User: The target is a bacterial Pleckstrin homology domain-containing protein, with this sequence: MEAAQIAEWMFIEEVPIPEDVMALLVPGEQAVVAFKTFRDSAIFTTKRLIMRDAQGLRGKKVEVYSLPYSSINMWSTENAGTLDFNAEIELWTRAGKIKVKIGRGLDVRRIDSLIAHSVLGG

The binder is an antibody Fv, starting from: VH: QVQLVQSGAEVKKPGASVKVSCKASGYFFLYYPMNWMRQAPGQGLEWMGWIDPLMGETTYADKFQGRVTFTLDTSISTAYMELSRLRSDDTAVYYCARAFFSGFSVYLDYWGQGTLVTVSS VL: DVVMTQSPLSLPVTLGQPASISCRSSQSLLLSDGKNSLHWYLQKPGQSPQLLIYLASNRDSGVPDRFSGSGSGTDFTLKISRVEAEDVGVYYCMQSFTSRHTFGQGTKLEIK

Folding the sequences together gives this model.
Amino acid sequence: MEAAQIAEWMFIEEVPIPEDVMALLVPGEQAVVAFKTFRDSAIFTTKRLIMRDAQGLRGKKVEVYSLPYSSINMWSTENAGTLDFNAEIELWTRAGKIKVKIGRGLDVRRIDSLIAHSVLGG
Amino acid sequence: QVQLVQSGAEVKKPGASVKVSCKASGYFFLYYPMNWMRQAPGQGLEWMGWIDPLMGETTYADKFQGRVTFTLDTSISTAYMELSRLRSDDTAVYYCARAFFSGFSVYLDYWGQGTLVTVSS
Amino acid sequence: DVVMTQSPLSLPVTLGQPASISCRSSQSLLLSDGKNSLHWYLQKPGQSPQLLIYLASNRDSGVPDRFSGSGSGTDFTLKISRVEAEDVGVYYCMQSFTSRHTFGQGTKLEIK
Repeated sequence: MEAAQIAEWMFIEEVPIPEDVMALLVPGEQAVVAFKTFRDSAIFTTKRLIMRDAQGLRGKKVEVYSLPYSSINMWSTENAGTLDFNAEIELWTRAGKIKVKIGRGLDVRRIDSLIAHSVLGG
Repeated sequence: QVQLVQSGAEVKKPGASVKVSCKASGYFFLYYPMNWMRQAPGQGLEWMGWIDPLMGETTYADKFQGRVTFTLDTSISTAYMELSRLRSDDTAVYYCARAFFSGFSVYLDYWGQGTLVTVSS
Repeated sequence: DVVMTQSPLSLPVTLGQPASISCRSSQSLLLSDGKNSLHWYLQKPGQSPQLLIYLASNRDSGVPDRFSGSGSGTDFTLKISRVEAEDVGVYYCMQSFTSRHTFGQGTKLEIK
């Protein structure tokens, strides 16, 4: 199965949920966990994966991408075993593939379970 | 604002069981493991174990293996610790605390207020 | 289980003077990423324990900079540069290197 890769992200470490994320949430939506990325952060909520991409002078321009869990058709996890990261997760969406590399300081089993609970659970 | 609110004080006879509740609010309950500790009067902190709702795993300290059971009711964001075959030296304040993962480590960032359990004949 | 040994167990200190608390583990707490799985908690009189220092040397949010943690492997130290009245309580180190966490015995800090 081949789909065009539309994004690549790397989760480096778990961080406290950024305070300004709360303003992005809709009624009934809760923030679950946040990860530092090279581009800024990724936040799992009860409804979507929010990916923040800091750009511009001193990071003053931040693009915010939202991936609803309902748009994920399939995901895969592959142990990479490299010096830089320990695993890759691919999210297959209606728009294409999103690759997520999992840093060596993170437990890929926990992230896979989080995705499973997000996509399959309620 | 993360908050852990525990059930009230209990008085039990030797041989009985006790079940302490810990109700969580202000965070997503299922992601963060819950730890249980106790502290006998005038004594230090003692780790009893933890339950991880995300991974479905439970670990008990050796001292309590076979006597303690951790459970969850996720619909009300509540963790429970049940200790059976109580003895007088189980008299202690029991605490719940939330785990936060940082890299390959974990630390306890928020604690409940404590529940005094007194075991006397 | 990993044994955590604190010294001293009782620490009377003159207000405004420094304090130092030692914590030793029966095995190395050094993780593969170079961090140490050793944390410090303070239990003030009549209160629940609260996180003070995590990963040996990082202050939790809101902890004054007069508190500092150091050490690696098996030997760790918590220092207070100038003790204040609000610092009274029992200090605990905790290891989470193994899945079965353990605490030190506690160090009771008092103003003499």

Where is the site?

Expert: It spans target helix residues R109, R110, S113, L114 and H117, strand residues E14, V15, V32, V33 and F35, and loop residues including P16, T46, R104 and G105. Every structure and outcome here reflects a computed picture of the interface, with nothing measured at the bench. Antibody residues are marked heavy or light and numbered sequentially along each chain.

User: What does heavy Y31H do in CDR-H1?

Expert: It is predicted to be severely damaging relative to the parent sequence, meaning the best design so far. Heavy Y31 hydrogen-bonds to target E14, rests against E14, V32, V33 and L114, and reaches R110 through a backbone hydrogen bond. With histidine, the antibody cannot be placed reliably. The smaller ring probably cannot span both the greasy patch and the glutamate.

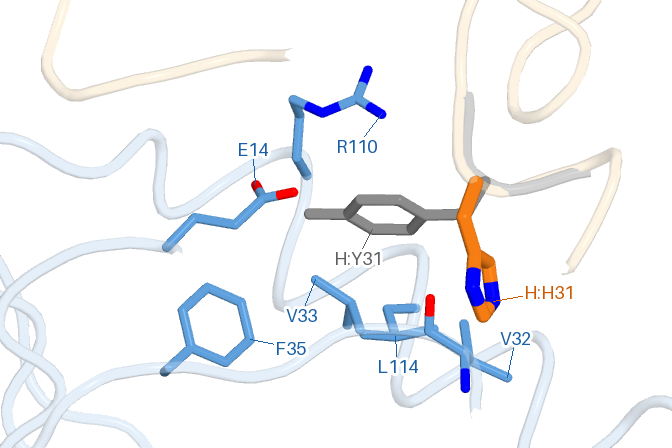
Heavy Y31H is overlaid on the parent pose, with the old side chain gray, the new one orange, and target residues including E14, V32 and L114 blue. Dashes in these pictures mark polar contacts in a single prediction; some don't hold up in repeat predictions, and the text doesn't count them.

User: And heavy P33H, in the same loop?

Expert: This is predicted to diminish binding sharply. The proline only grazes target R110, and the variant has no dependable pose. So slight a contact explains little, though proline's rigidity may help shape the loop.

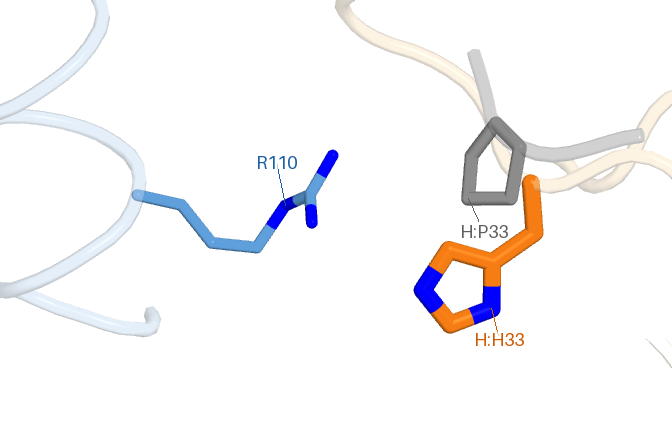
Heavy P33H is shown beside target R110.

User: How does heavy Y31E fare?

Expert: It is predicted to be highly damaging, leaving the placement uncertain. Glutamate removes the aromatic ring and would bring a negative charge near target E14. Together with the histidine result, this suggests the pocket suits a large ring tipped with a hydrogen-bond donor.

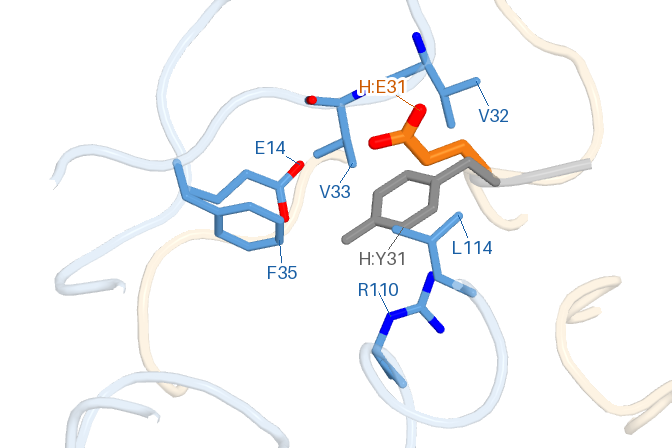
Heavy Y31E is overlaid on the parent pose near target E14, V32, V33 and L114.

User: What about light K35Y in CDR-L1?

Expert: It is predicted to be tolerated, with essentially no change. Neither lysine nor tyrosine keeps a consistent contact with the target here, and the parent sequence keeps its lysine.

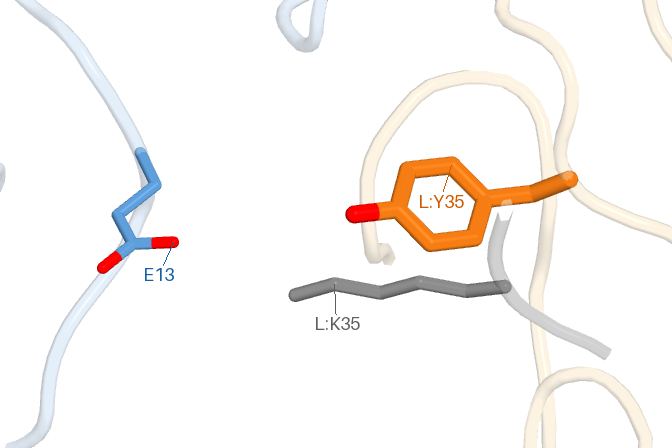
Light K35Y is shown with target E13.

User: What happens with heavy D52L in CDR-H2?

Expert: Predicted binding is greatly diminished. Heavy D52 forms a salt bridge with target R110, whereas the leucine variant finds no convincing orientation. Leucine is similarly branched but uncharged, so it probably leaves the arginine without a needed partner.

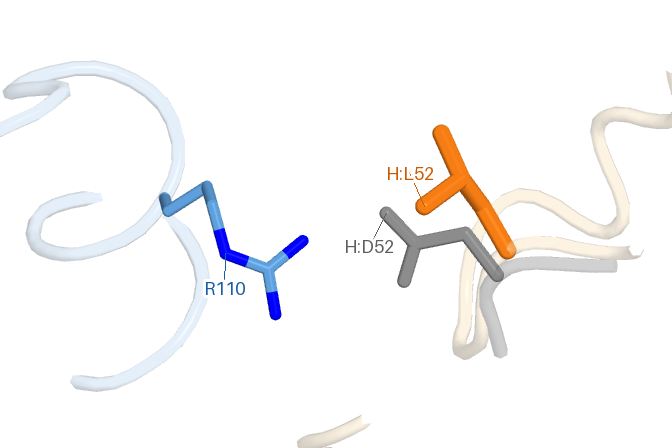
Heavy D52L is overlaid on the parent pose beside target R110.

User: And heavy M55E+F101S, across CDR-H2 and CDR-H3?

Expert: The pair is predicted to be very damaging. In the parent, heavy M55 lies against target R109 and R110, and heavy F101 also leans on that R110. The variant cannot be positioned with confidence. Losing nonpolar cover over the arginines may be the cause, but the two effects cannot be separated.

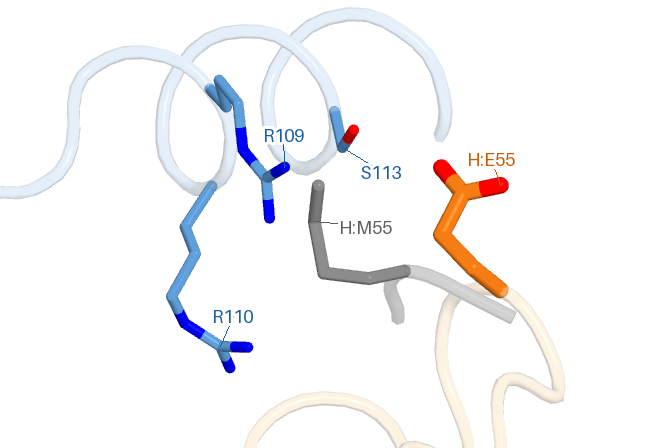
Heavy M55E is overlaid on the parent pose near target R109, R110 and S113.

User: What does heavy Y32E do in CDR-H1?

Expert: It is predicted to diminish binding steeply. The tyrosine hydrogen-bonds to the backbone of target V32, and no trustworthy complex emerges with glutamate. The shorter, charged side chain probably cannot reproduce that bond.

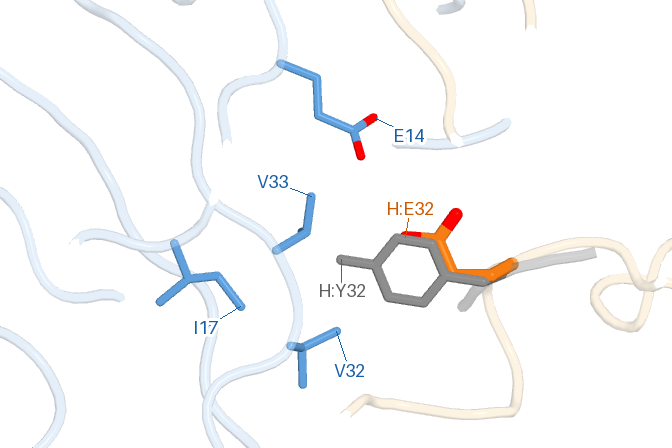
Heavy Y32E is overlaid on the parent pose near target E14, I17, V32 and V33.

User: How about heavy M55D alone?

Expert: It is predicted to be severely damaging. Methionine's packing on target R109 and R110 gives way to an unsettled pose. An acid beside two arginines sounds attractive, but arginine also has a hydrocarbon stem, and a flexible nonpolar neighbor seems to suit this spot better.

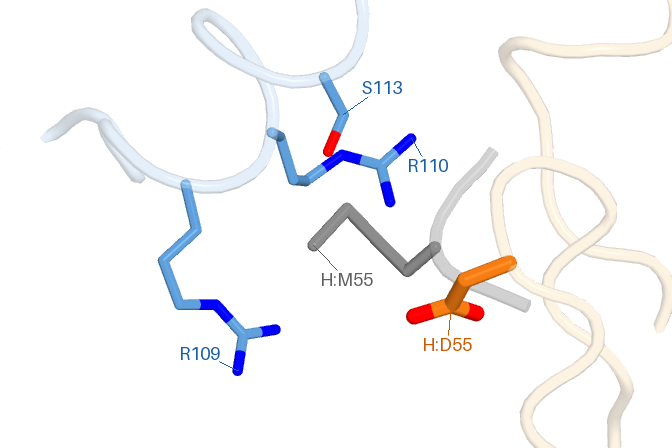
Heavy M55D is overlaid on the parent pose near target R109, R110 and S113.

User: What comes of heavy L30F+F101N, in CDR-H1 and CDR-H3?

Expert: This variant is predicted to be advantageous and becomes the parent sequence. Heavy L30 has no lasting contact, while phenylalanine there reaches target H117, plausibly pairing ring with ring. Heavy N101 gives up the packing on target R110 and only brushes E14 and R110. Light K35 also gains a salt bridge to target E13. Neither substitution is tested alone, so neither can claim the gain.

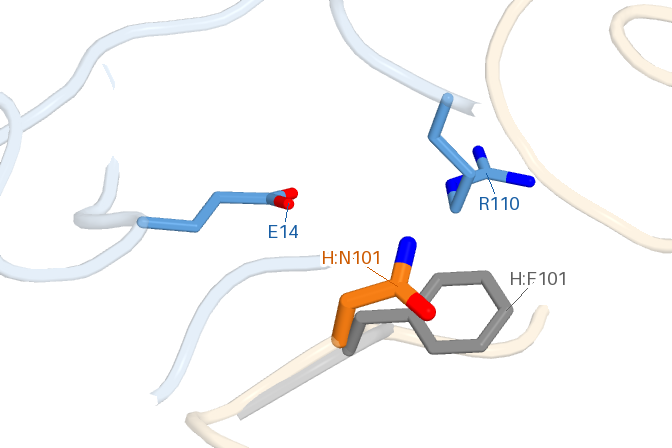
Heavy F101N is shown with target E14 and R110.

User: And heavy F28H in CDR-H1?

Expert: It is predicted to diminish binding drastically. Heavy F28 sits against target V32 and T46, and the histidine variant has no reliable placement. The methyl groups of valine and threonine probably favor the less polar ring.

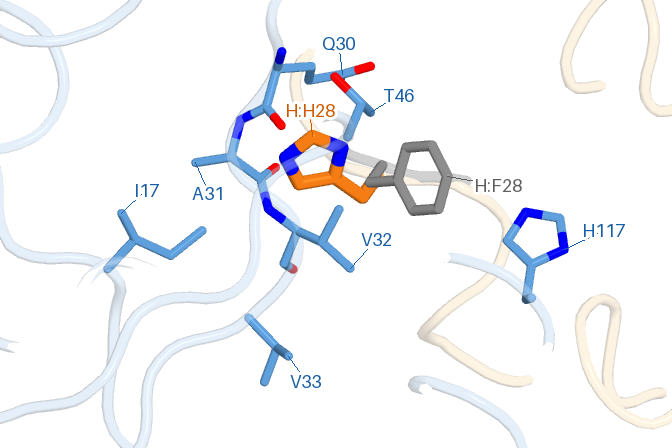
Heavy F28H is overlaid on the parent pose near target Q30, V32 and T46.

User: What does heavy G103N do in CDR-H3?

Expert: It is predicted to be tolerated, without a gain, so glycine stays. Glycine skims target G105, while asparagine forms a backbone-to-backbone hydrogen bond with it. Heavy F104 also bonds to that backbone and trades packing on target R104 for L106 and D107. The rearranged contacts appear to balance out.

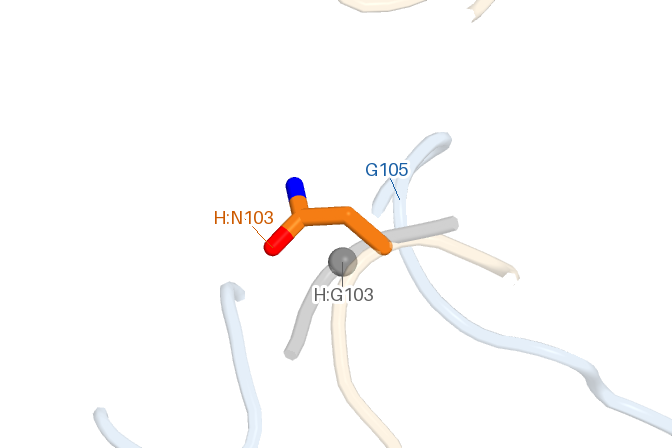
Heavy G103N is shown beside target G105.

User: And next door, heavy F104R?

Expert: This is predicted to boost binding and is carried forward. Phenylalanine lies against target R104 and G105. The new arginine keeps the packing on target G105, adds a backbone-to-backbone hydrogen bond with it, and bonds through its side chain to the backbone of target R104. A long hydrogen-bond donor seems to suit this loop's backbone despite the positive charge nearby.

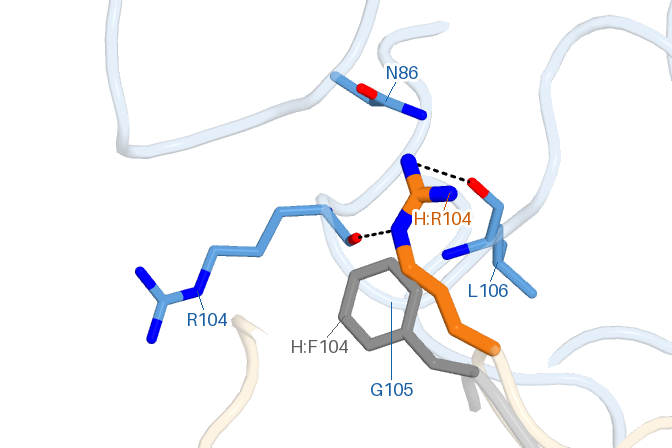
Heavy F104R is shown with target N86, R104, G105 and L106.

User: What about heavy G56N + light D33H + light R100L?

Expert: The combination is predicted to be advantageous, and all three enter the parent sequence. In CDR-L1, light D33 hardly meets target R104 and G105, whereas histidine settles against both. Heavy position 56 in CDR-H2 and light position 100 in CDR-L3 have no stable contact before or after. Heavy Y27 and F28 lose their contacts with target Q30, and heavy R104 loses its bond to the backbone of target R104. The histidine's packing may outweigh those losses, but its contribution is not isolated.

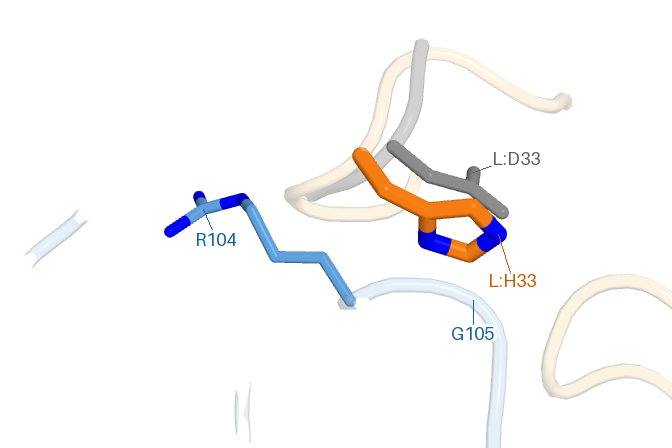
Light D33H is shown with target R104 and G105.

User: How does heavy G103S fare?

Expert: It is predicted to be tolerated, about level with the parent sequence, and is not kept. Like asparagine, serine turns a glancing contact with target G105 into a hydrogen bond between backbones. In neither case does the extra bond bring a predicted advantage.

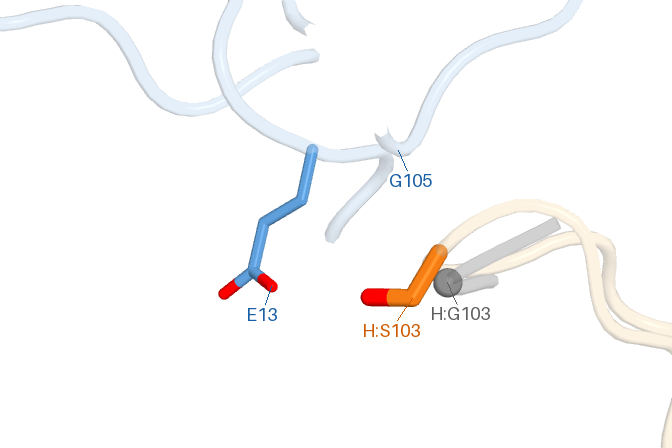
Heavy G103S is shown with target E13 and G105.

User: What does heavy F28H do in the current parent sequence?

Expert: It is predicted to be damaging, though less severely than before. Histidine still meets target T46 but loses V32, and heavy L54 loses its backbone hydrogen bond to target S113. This again suggests that the valine prefers a hydrophobic partner.

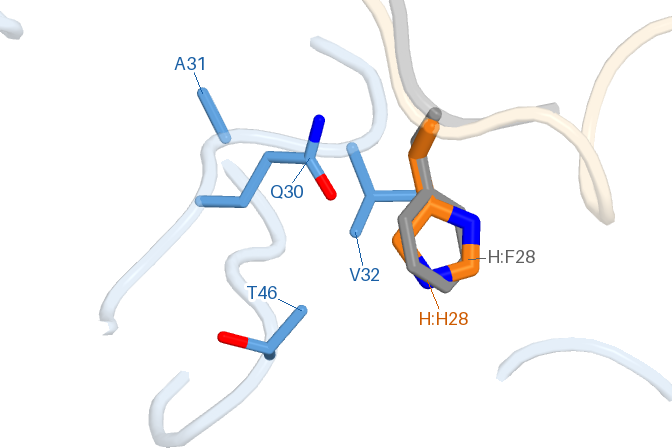
Heavy F28H is shown with target Q30, A31, V32 and T46.

User: And heavy F28H + light H101Y?

Expert: Together they are predicted to diminish binding, so neither is kept. Heavy H28 loses target V32 and only grazes T46, and the bond from heavy L54 to target S113 again disappears. Light position 101, in CDR-L3, makes no persistent contact with either side chain, and the tyrosine does not make up the loss.

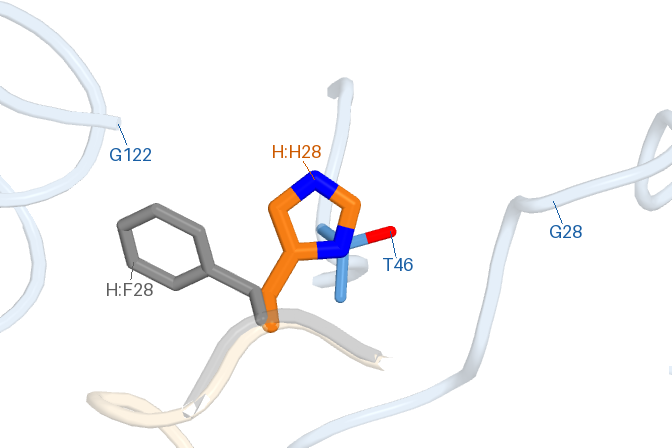
Heavy F28H is shown with the parent overlaid on the variant's pose, near target G28, T46 and G122.

User: What happens with heavy V106A in CDR-H3?

Expert: It is predicted to boost binding and is retained. Neither valine nor alanine holds a contact with the target, and heavy R104 loses its backbone hydrogen bond with target G105. The contacts do not explain this gain.

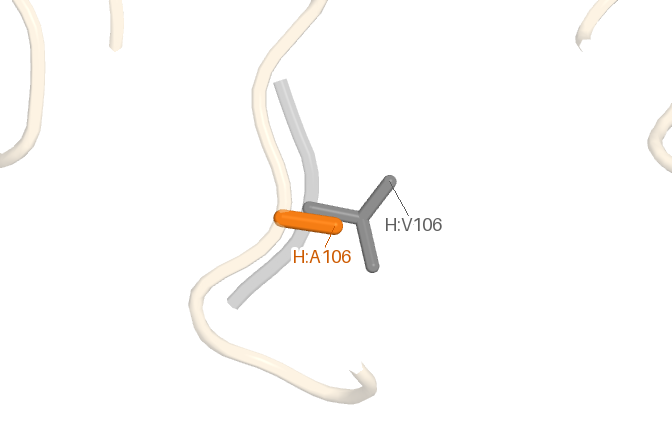
Heavy V106A is shown with no target residue close enough to draw.

User: Which design is best overall?

Expert: The best carries heavy L30F+G56N+F101N+F104R+V106A and light D33H+R100L: VH: QVQLVQSGAEVKKPGASVKVSCKASGYFFFYYPMNWMRQAPGQGLEWMGWIDPLMNETTYADKFQGRVTFTLDTSISTAYMELSRLRSDDTAVYYCARAFNSGRSAYLDYWGQGTLVTVSS VL: DVVMTQSPLSLPVTLGQPASISCRSSQSLLLSHGKNSLHWYLQKPGQSPQLLIYLASNRDSGVPDRFSGSGSGTDFTLKISRVEAEDVGVYYCMQSFTSLHTFGQGTKLEIK

It is predicted to be far better than the starting design, with a confidently modelled interface.

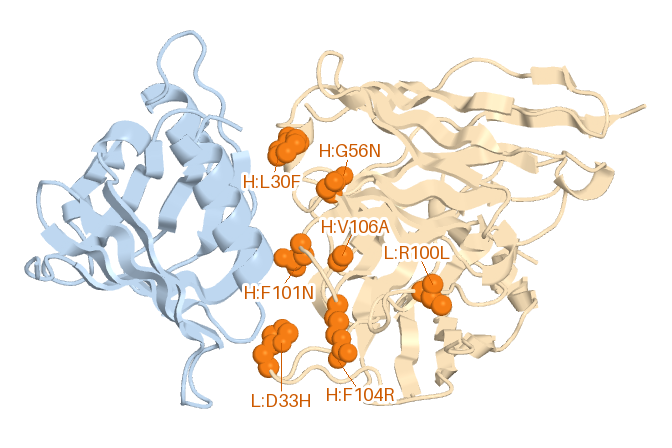
The whole final complex shows the target in pale blue, the binder in pale orange, and side chains that differ from the start as orange spheres.

User: What does this target want from a binder?

Expert: The predictions favor an aromatic CDR-H1. Heavy F28 covers target V32 and T46, heavy Y31 joins hydrophobic packing to a hydrogen bond with target E14, and heavy Y32 bonds to the backbone of target V32. Heavy F30, introduced as part of a pair, adds a ring against target H117.

Along the helix, they favor an acid at heavy 52 for target R110, with nonpolar heavy L54 and M55 covering the surface around it. Heavy S102 also meets that arginine, while heavy F100 rests on target E14, V15 and P16. Near the target's R104 and G105 loop, they favor arginine over phenylalanine at heavy 104, although its initial hydrogen bonds do not persist, and possibly histidine at light 33. Alanine is preferred to valine at heavy 106 for no evident reason.

They argue against histidine at heavy 28, 31 or 33, acids at heavy 31, 32 or 55, and leucine at heavy 52. They offer no reward for an added backbone hydrogen bond at heavy 103.